The target is a PKD domain-containing protein from Occultella.

Target sequence: MLLEGGGVGMKIKNDGQDEEAVEPPAEAVTVTVTDFQRLLLVGSEINLQPQGEWTLVNVDTIVFTDGAAQEFSTTVLDLPVEVRATPVEFTWDFGDGSQPLVTTDAGAGYPDHTLTHVYSTAETVEITLTTSWVGEFRINGIGPWLPVNGVATTVTVSDPLRVETADTNLVP

Starting minibinder sequence: LHHRMKFPDGNEFLIPKDVKIYGASKKDDYLDLIVKEEDFEKFKKLNGKGVEVEKIDKHTVRIKQQ

This is the structural model for those sequences.
């Protein structure tokens, strides 16, 4: 804690002291905010299109999530702190043993969709979406945004999704 | 000509030939399909042929077995 400013006097002195000098060191807030962010982050939503409990073998399943940042307000060492977490990577495990899809793209619904998966076997799966987040914080509404240490991770698991086959033939 | 799809639960649905399906979901007695809006007219022609066809949003057609 860099509070040896007893002889310095923070924002009270006119020699270039600012309000940041009367606040706890940014590193101390960074450590506390890192733990707080991990506790408050909400996992990314798993959206399917069409939304439902079943999909079909050999037909695309459109997937997407919300790519928006999450913002929190909290108090650290009696100071108001704003925290902003931005998703930077999404990993989709489709639950069928296929290689996970790793992307920076949140996707979108039809017709702007960019992320799809095709199931080749009738089974019941759960889709797992892992999101990596990078955080920033700002103390007391003043100054620049400072980085939160490291990458935070959330995991969202879908309800069971039934993958079905159908017999198809041409008829008049 | 149409495609007839038979599911293991005994439900059958008629689907127009030569339309692309961008997504599908099934519930007890209906099938929802994501299709191009221009293809909705092809689905409307099936209405009353053992199925009921409904546009449920801009990109989704619902097919119910009658």

Every structure and change in binding described here is predicted by computation rather than measured.

Does the binder's F7Y variant hold on to the target more tightly? Seemingly not; its predicted grip loosens. F7, in the binder's first strand, rests against target L56 and A166. Tyrosine keeps both and reaches target E164 and T165, while binder K26 gains a backbone hydrogen bond with target W54. Partly burying the hydroxyl may cost more than these contacts repay.

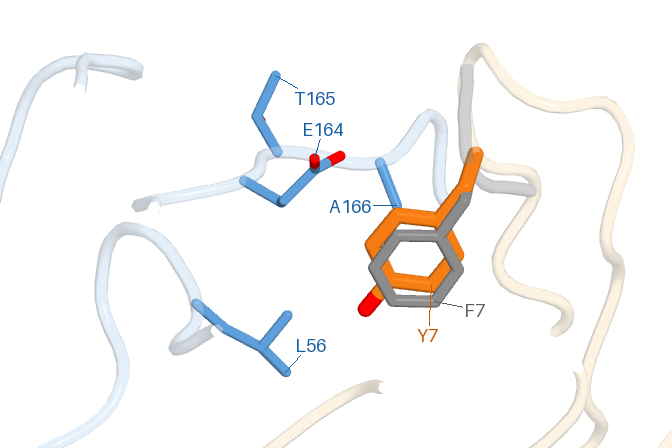
F7Y beside target L56, E164, T165 and A166, with the old side chain gray, the new one orange and target residues blue. Only one of the repeated predictions is pictured each time, with dashes for its possible hydrogen bonds; some don't hold up in repeat predictions, and the text doesn't count them.

What's the verdict on I34T? Unfavourable, with weaker predicted binding. In the fourth strand, I34 lies against target Q49, P50 and Y110. Threonine loses Q49, and although binder S25 gains a hydrogen bond to the backbone of target Q51, the smaller, more polar side chain probably covers this patch less well.

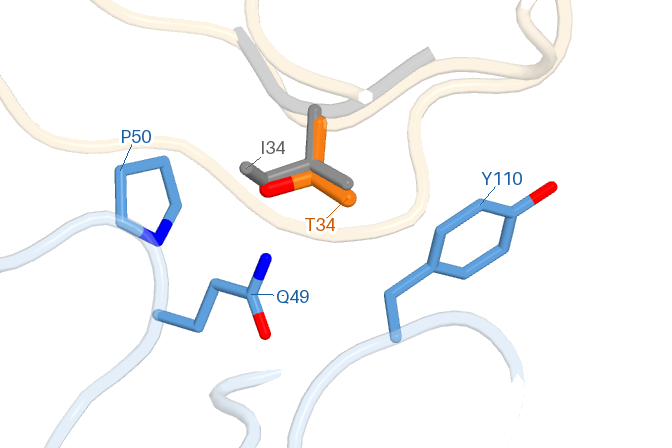
I34T with target Q49, P50 and Y110.

How would K26R change the binder's engagement with the target? It strengthens the modelled engagement, and the mutation is carried forward. Lysine and arginine at this third-strand position both lean on target W54. Arginine's flat, charged end may suit the tryptophan ring better.

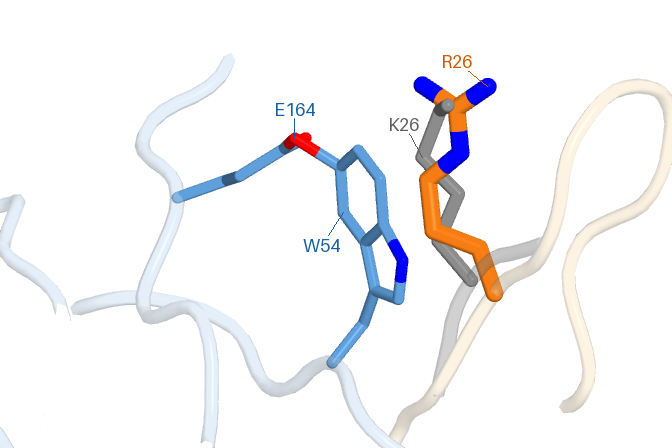
K26R with target W54 and E164.

Is R26E beneficial, detrimental or neutral? Strongly detrimental, by prediction, so R26 stays. Arginine lies against target W54, but the glutamate candidate cannot be placed reliably, leaving its contacts unknown. A negative charge plausibly suits the aromatic ring and nearby target acids less well than lysine or arginine does.

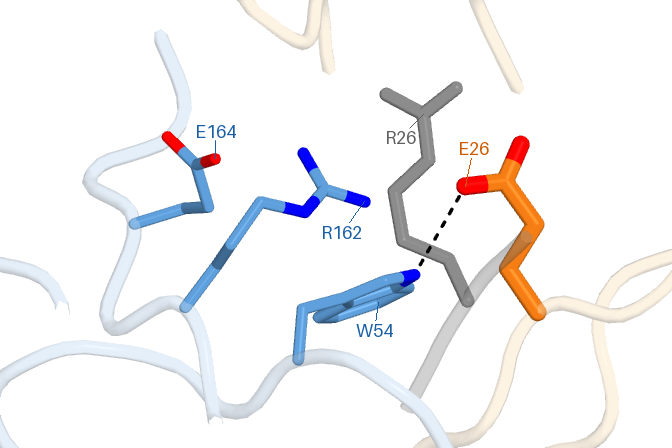
R26E with target W54, R162 and E164.

Is the I34M candidate at least as good as the best design so far? No, it is predicted to fall far short. Methionine still meets target Q49, P50 and Y110, but binder D32 loses target P50, while binder L1 picks up target L170. Taken with the threonine result, this suggests that isoleucine's branched shape and nonpolar bulk both matter.

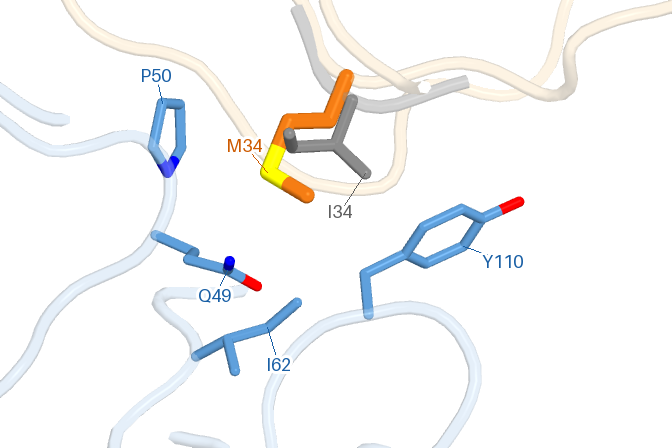
I34M with target Q49, P50, I62 and Y110.

Does H2M give the binder a tighter hold? Apparently not; the computed hold weakens. This first-strand position keeps its backbone hydrogen bond with target V171, and methionine adds packing against that valine. Elsewhere, binder D32 loses touch with target P50, though the contacts do not clearly explain the decline.

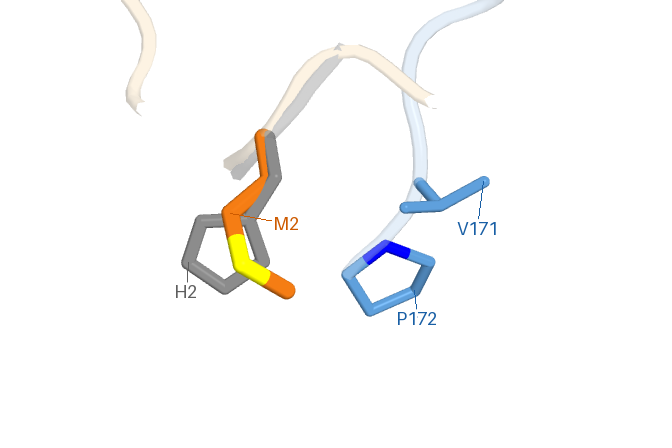
H2M with target V171 and P172.

What's the verdict on D32E? Unfavourable: binding is expected to weaken. Both acids touch target P50 from the binder's fourth strand. Since charge and partner are unchanged, the extra methylene may simply add flexibility without earning another contact.

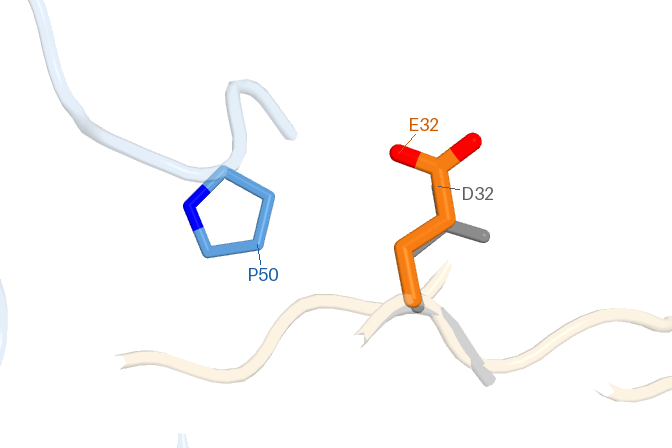
D32E with target P50.

How would I21E affect engagement with the target? It greatly weakens predicted engagement. I21, in a binder loop, only grazes target V59, and glutamate finds no lasting partner, though binder L1 gains contact with target L170. So faint a contact hardly explains the drop; isoleucine may instead help support the binder's own fold.

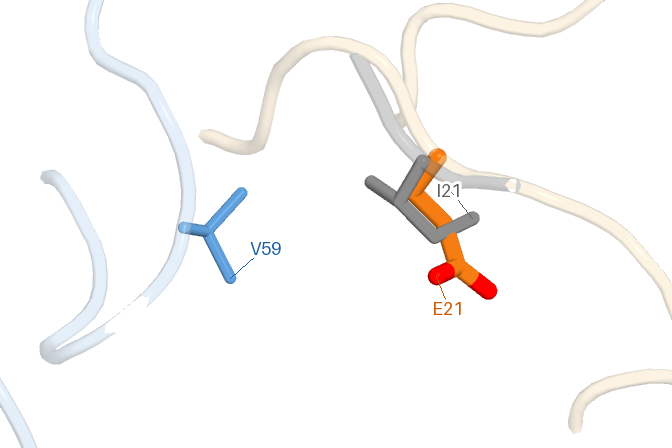
I21E with target V59.

Which label fits A24M: beneficial, detrimental or neutral? Detrimental, by a large predicted margin. A24, in the third strand, sits against target L56. Methionine does too, and binder K27 gains packing and a salt bridge with target E53. These contacts leave the loss unexplained.

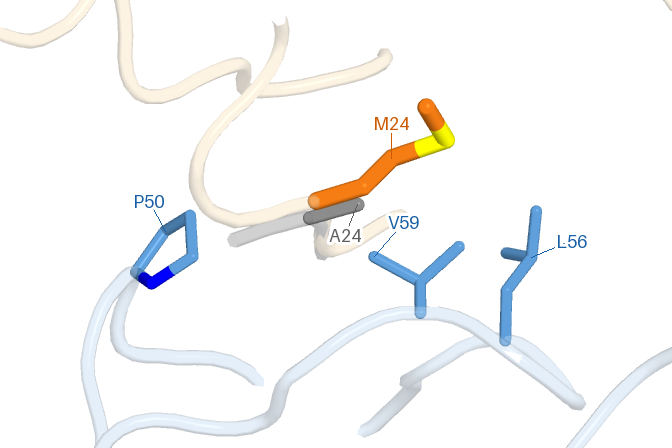
A24M with target P50, L56 and V59.

Does H59Y clear the bar set by the best design so far? Yes, it surpasses it in predicted binding, and joins K26R. Histidine in this binder loop contacts target Y110 and P111, as does tyrosine. The larger ring probably offers a better surface for these aromatic and proline rings to lie against.

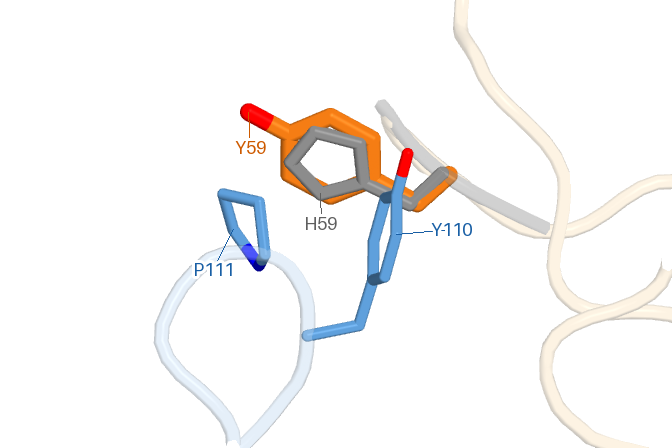
H59Y with target Y110 and P111.

Does the R4Y candidate grip the target more firmly? Seemingly not; its modelled grip slackens. Either first-strand residue makes a backbone hydrogen bond with target N169 and touches target V171. Binder L1 gains target P172, while binder K17 loses target L170. That exchange or the missing positive charge could be responsible.

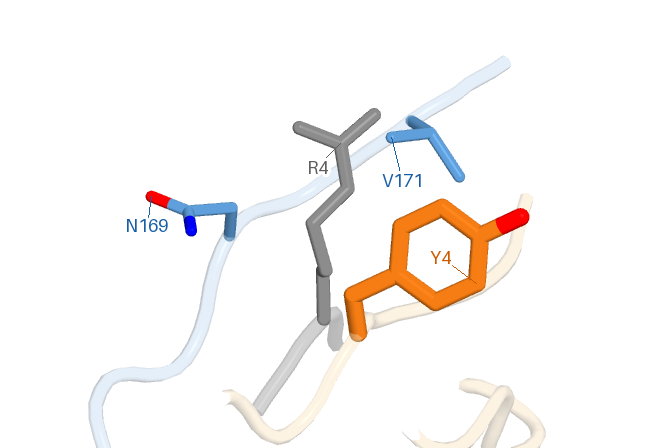
R4Y with target N169 and V171.

What's the verdict on H3I? Favourable: predicted binding improves, and the mutation is kept. H3 contacts target T168 and L170, whereas isoleucine retains only T168, and binder F7 now reaches target W54. Beta-branched residues favour strands, so isoleucine may steady the first strand where it pairs with the target.

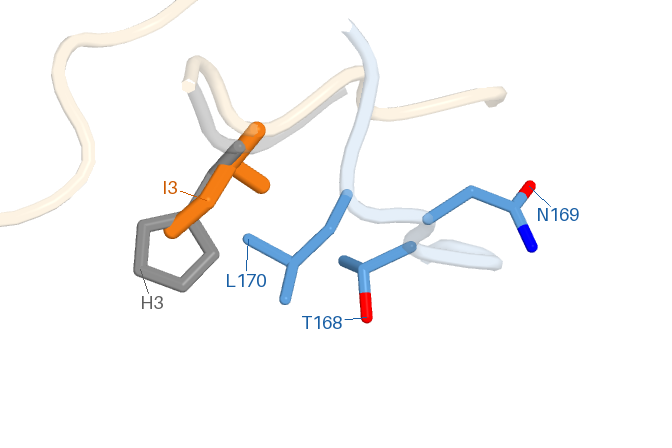
H3I with target T168, N169 and L170.

How would Y59E alter the binder's engagement? It sharply weakens the computed engagement. Glutamate keeps target Y110 and forms a hydrogen bond to target Q49, but gives up P111. Binder F7 also trades target W54 for E164. The new polar bond seems a poor substitute for a ring at position 59.

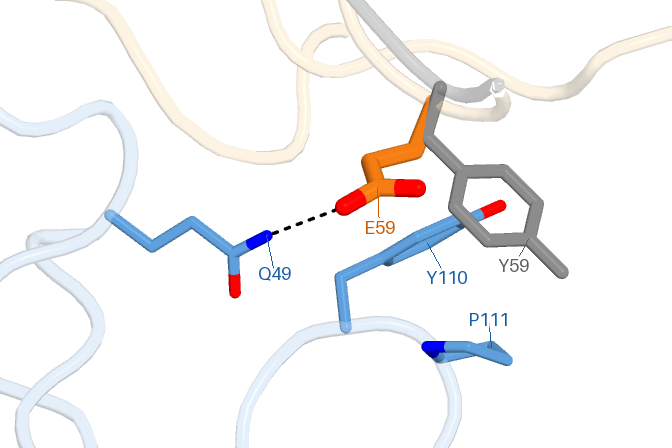
Y59E with target Q49, Y110 and P111.

Should K6Y be called beneficial, detrimental or neutral? Severely detrimental in the prediction. K6, in the first strand, pairs through its backbone with target D167; the tyrosine candidate yields no trustworthy bound arrangement. Lysine's charge may help near that aspartate, but there are no new contacts to test the idea against.

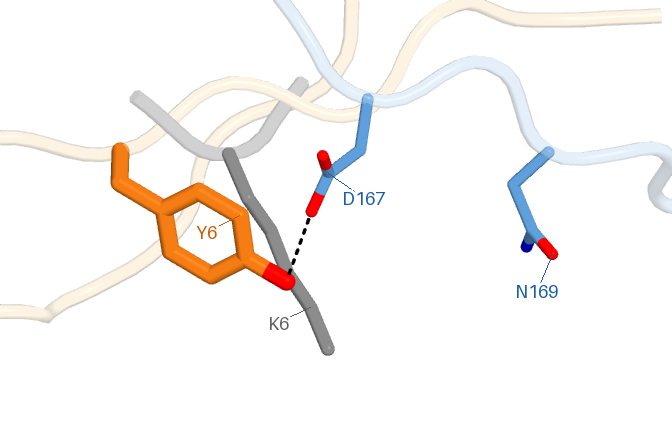
K6Y with target D167 and N169.

Does A24P at least match the best design so far? No, its expected binding falls far below. Proline keeps target L56 and adds W54 and V59. Binder K20 gains a salt bridge and binder G23 a backbone hydrogen bond with target D60, and binder Y22 meets target I62. However, binder M5 loses target A166, and binder S25 loses its hydrogen bond to the target's W54 backbone. Proline, rigid and lacking an amide hydrogen, may distort the third strand.

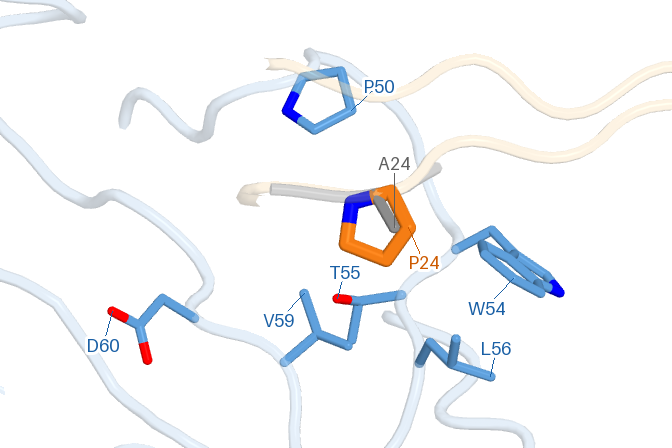
A24P with target W54, L56, V59 and D60.

Does the A24L candidate hold on more tightly? Seemingly not; its predicted hold is much looser. Leucine keeps alanine's contact with target L56 and adds a backbone hydrogen bond to target T55. Binder S25 shifts its hydrogen bonding from the backbone of target W54 to those of P50 and Q51, and binder R26 pairs with the backbone of target E53. Accommodating leucine may push the strand into a poorer position.

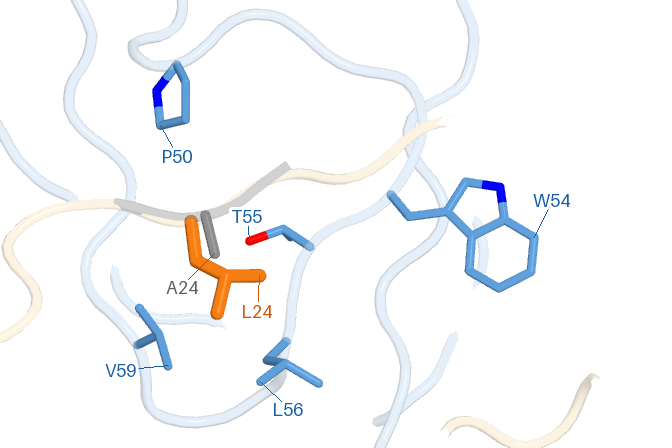
A24L with target P50, W54, T55 and L56.

What's the verdict on A24W? Neutral. Predicted binding is about the same, so alanine stays. Tryptophan touches target V59 as well as L56, binder R26 gains a salt bridge with target E164, and binder M5 loses target A166. These changes may balance, and size alone evidently cannot explain the other results at this position.

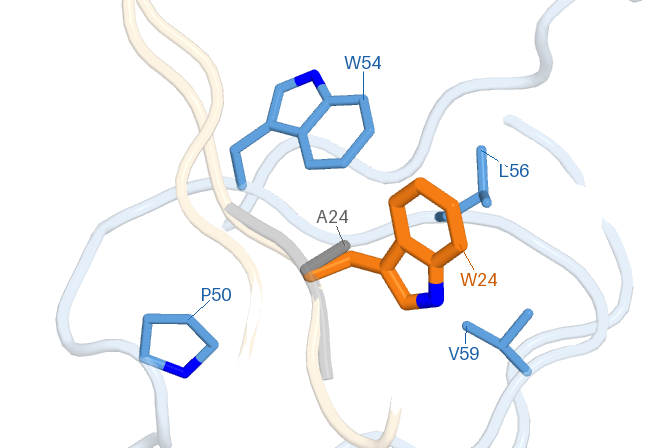
A24W with target P50, W54, L56 and V59.

The best design overall combines H3I, K26R and H59Y. It is predicted to bind far better than the starting design, and its interface is modelled with confidence.

Final sequence: LHIRMKFPDGNEFLIPKDVKIYGASRKDDYLDLIVKEEDFEKFKKLNGKGVEVEKIDKYTVRIKQQ

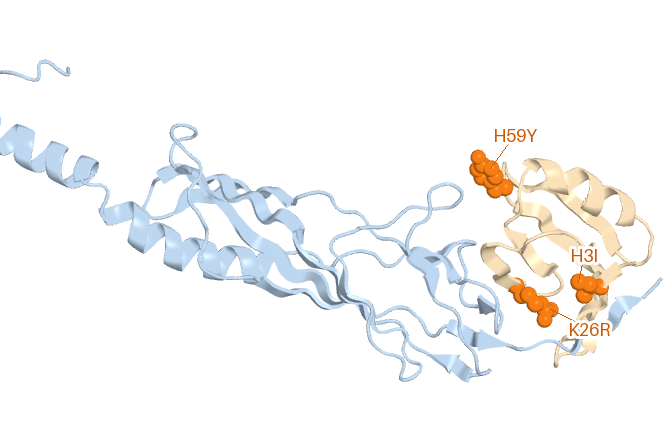
The final complex, with the target pale blue, the binder pale orange and the side chains from H3I, K26R and H59Y as orange spheres.

The predictions favour a binder whose first strand pairs with the target's C-terminal strand, with the backbones of binder H2, R4 and K6 bonding to target V171, N169 and D167. Side chains still matter there: histidine is preferred to methionine at position 2, isoleucine to histidine at 3, and the basic residues to tyrosine at 4 and 6. At position 7, phenylalanine, with no hydroxyl, suits the surface formed by target W54, L56 and A166.

Elsewhere, they favour binder R26 against target W54, an aromatic Y59 against target Y110 and P111, a branched, nonpolar I34 across target Q49, P50 and Y110, and the shorter acid D32 beside target P50. Alanine suffices at binder position 24 against target L56, where tryptophan is tolerated but methionine, leucine and proline are best avoided, as is glutamate at binder positions 21, 26 and 59. Added contacts alone are a poor guide, since the predicted gains come mostly from side chains that appear to fit existing partners better.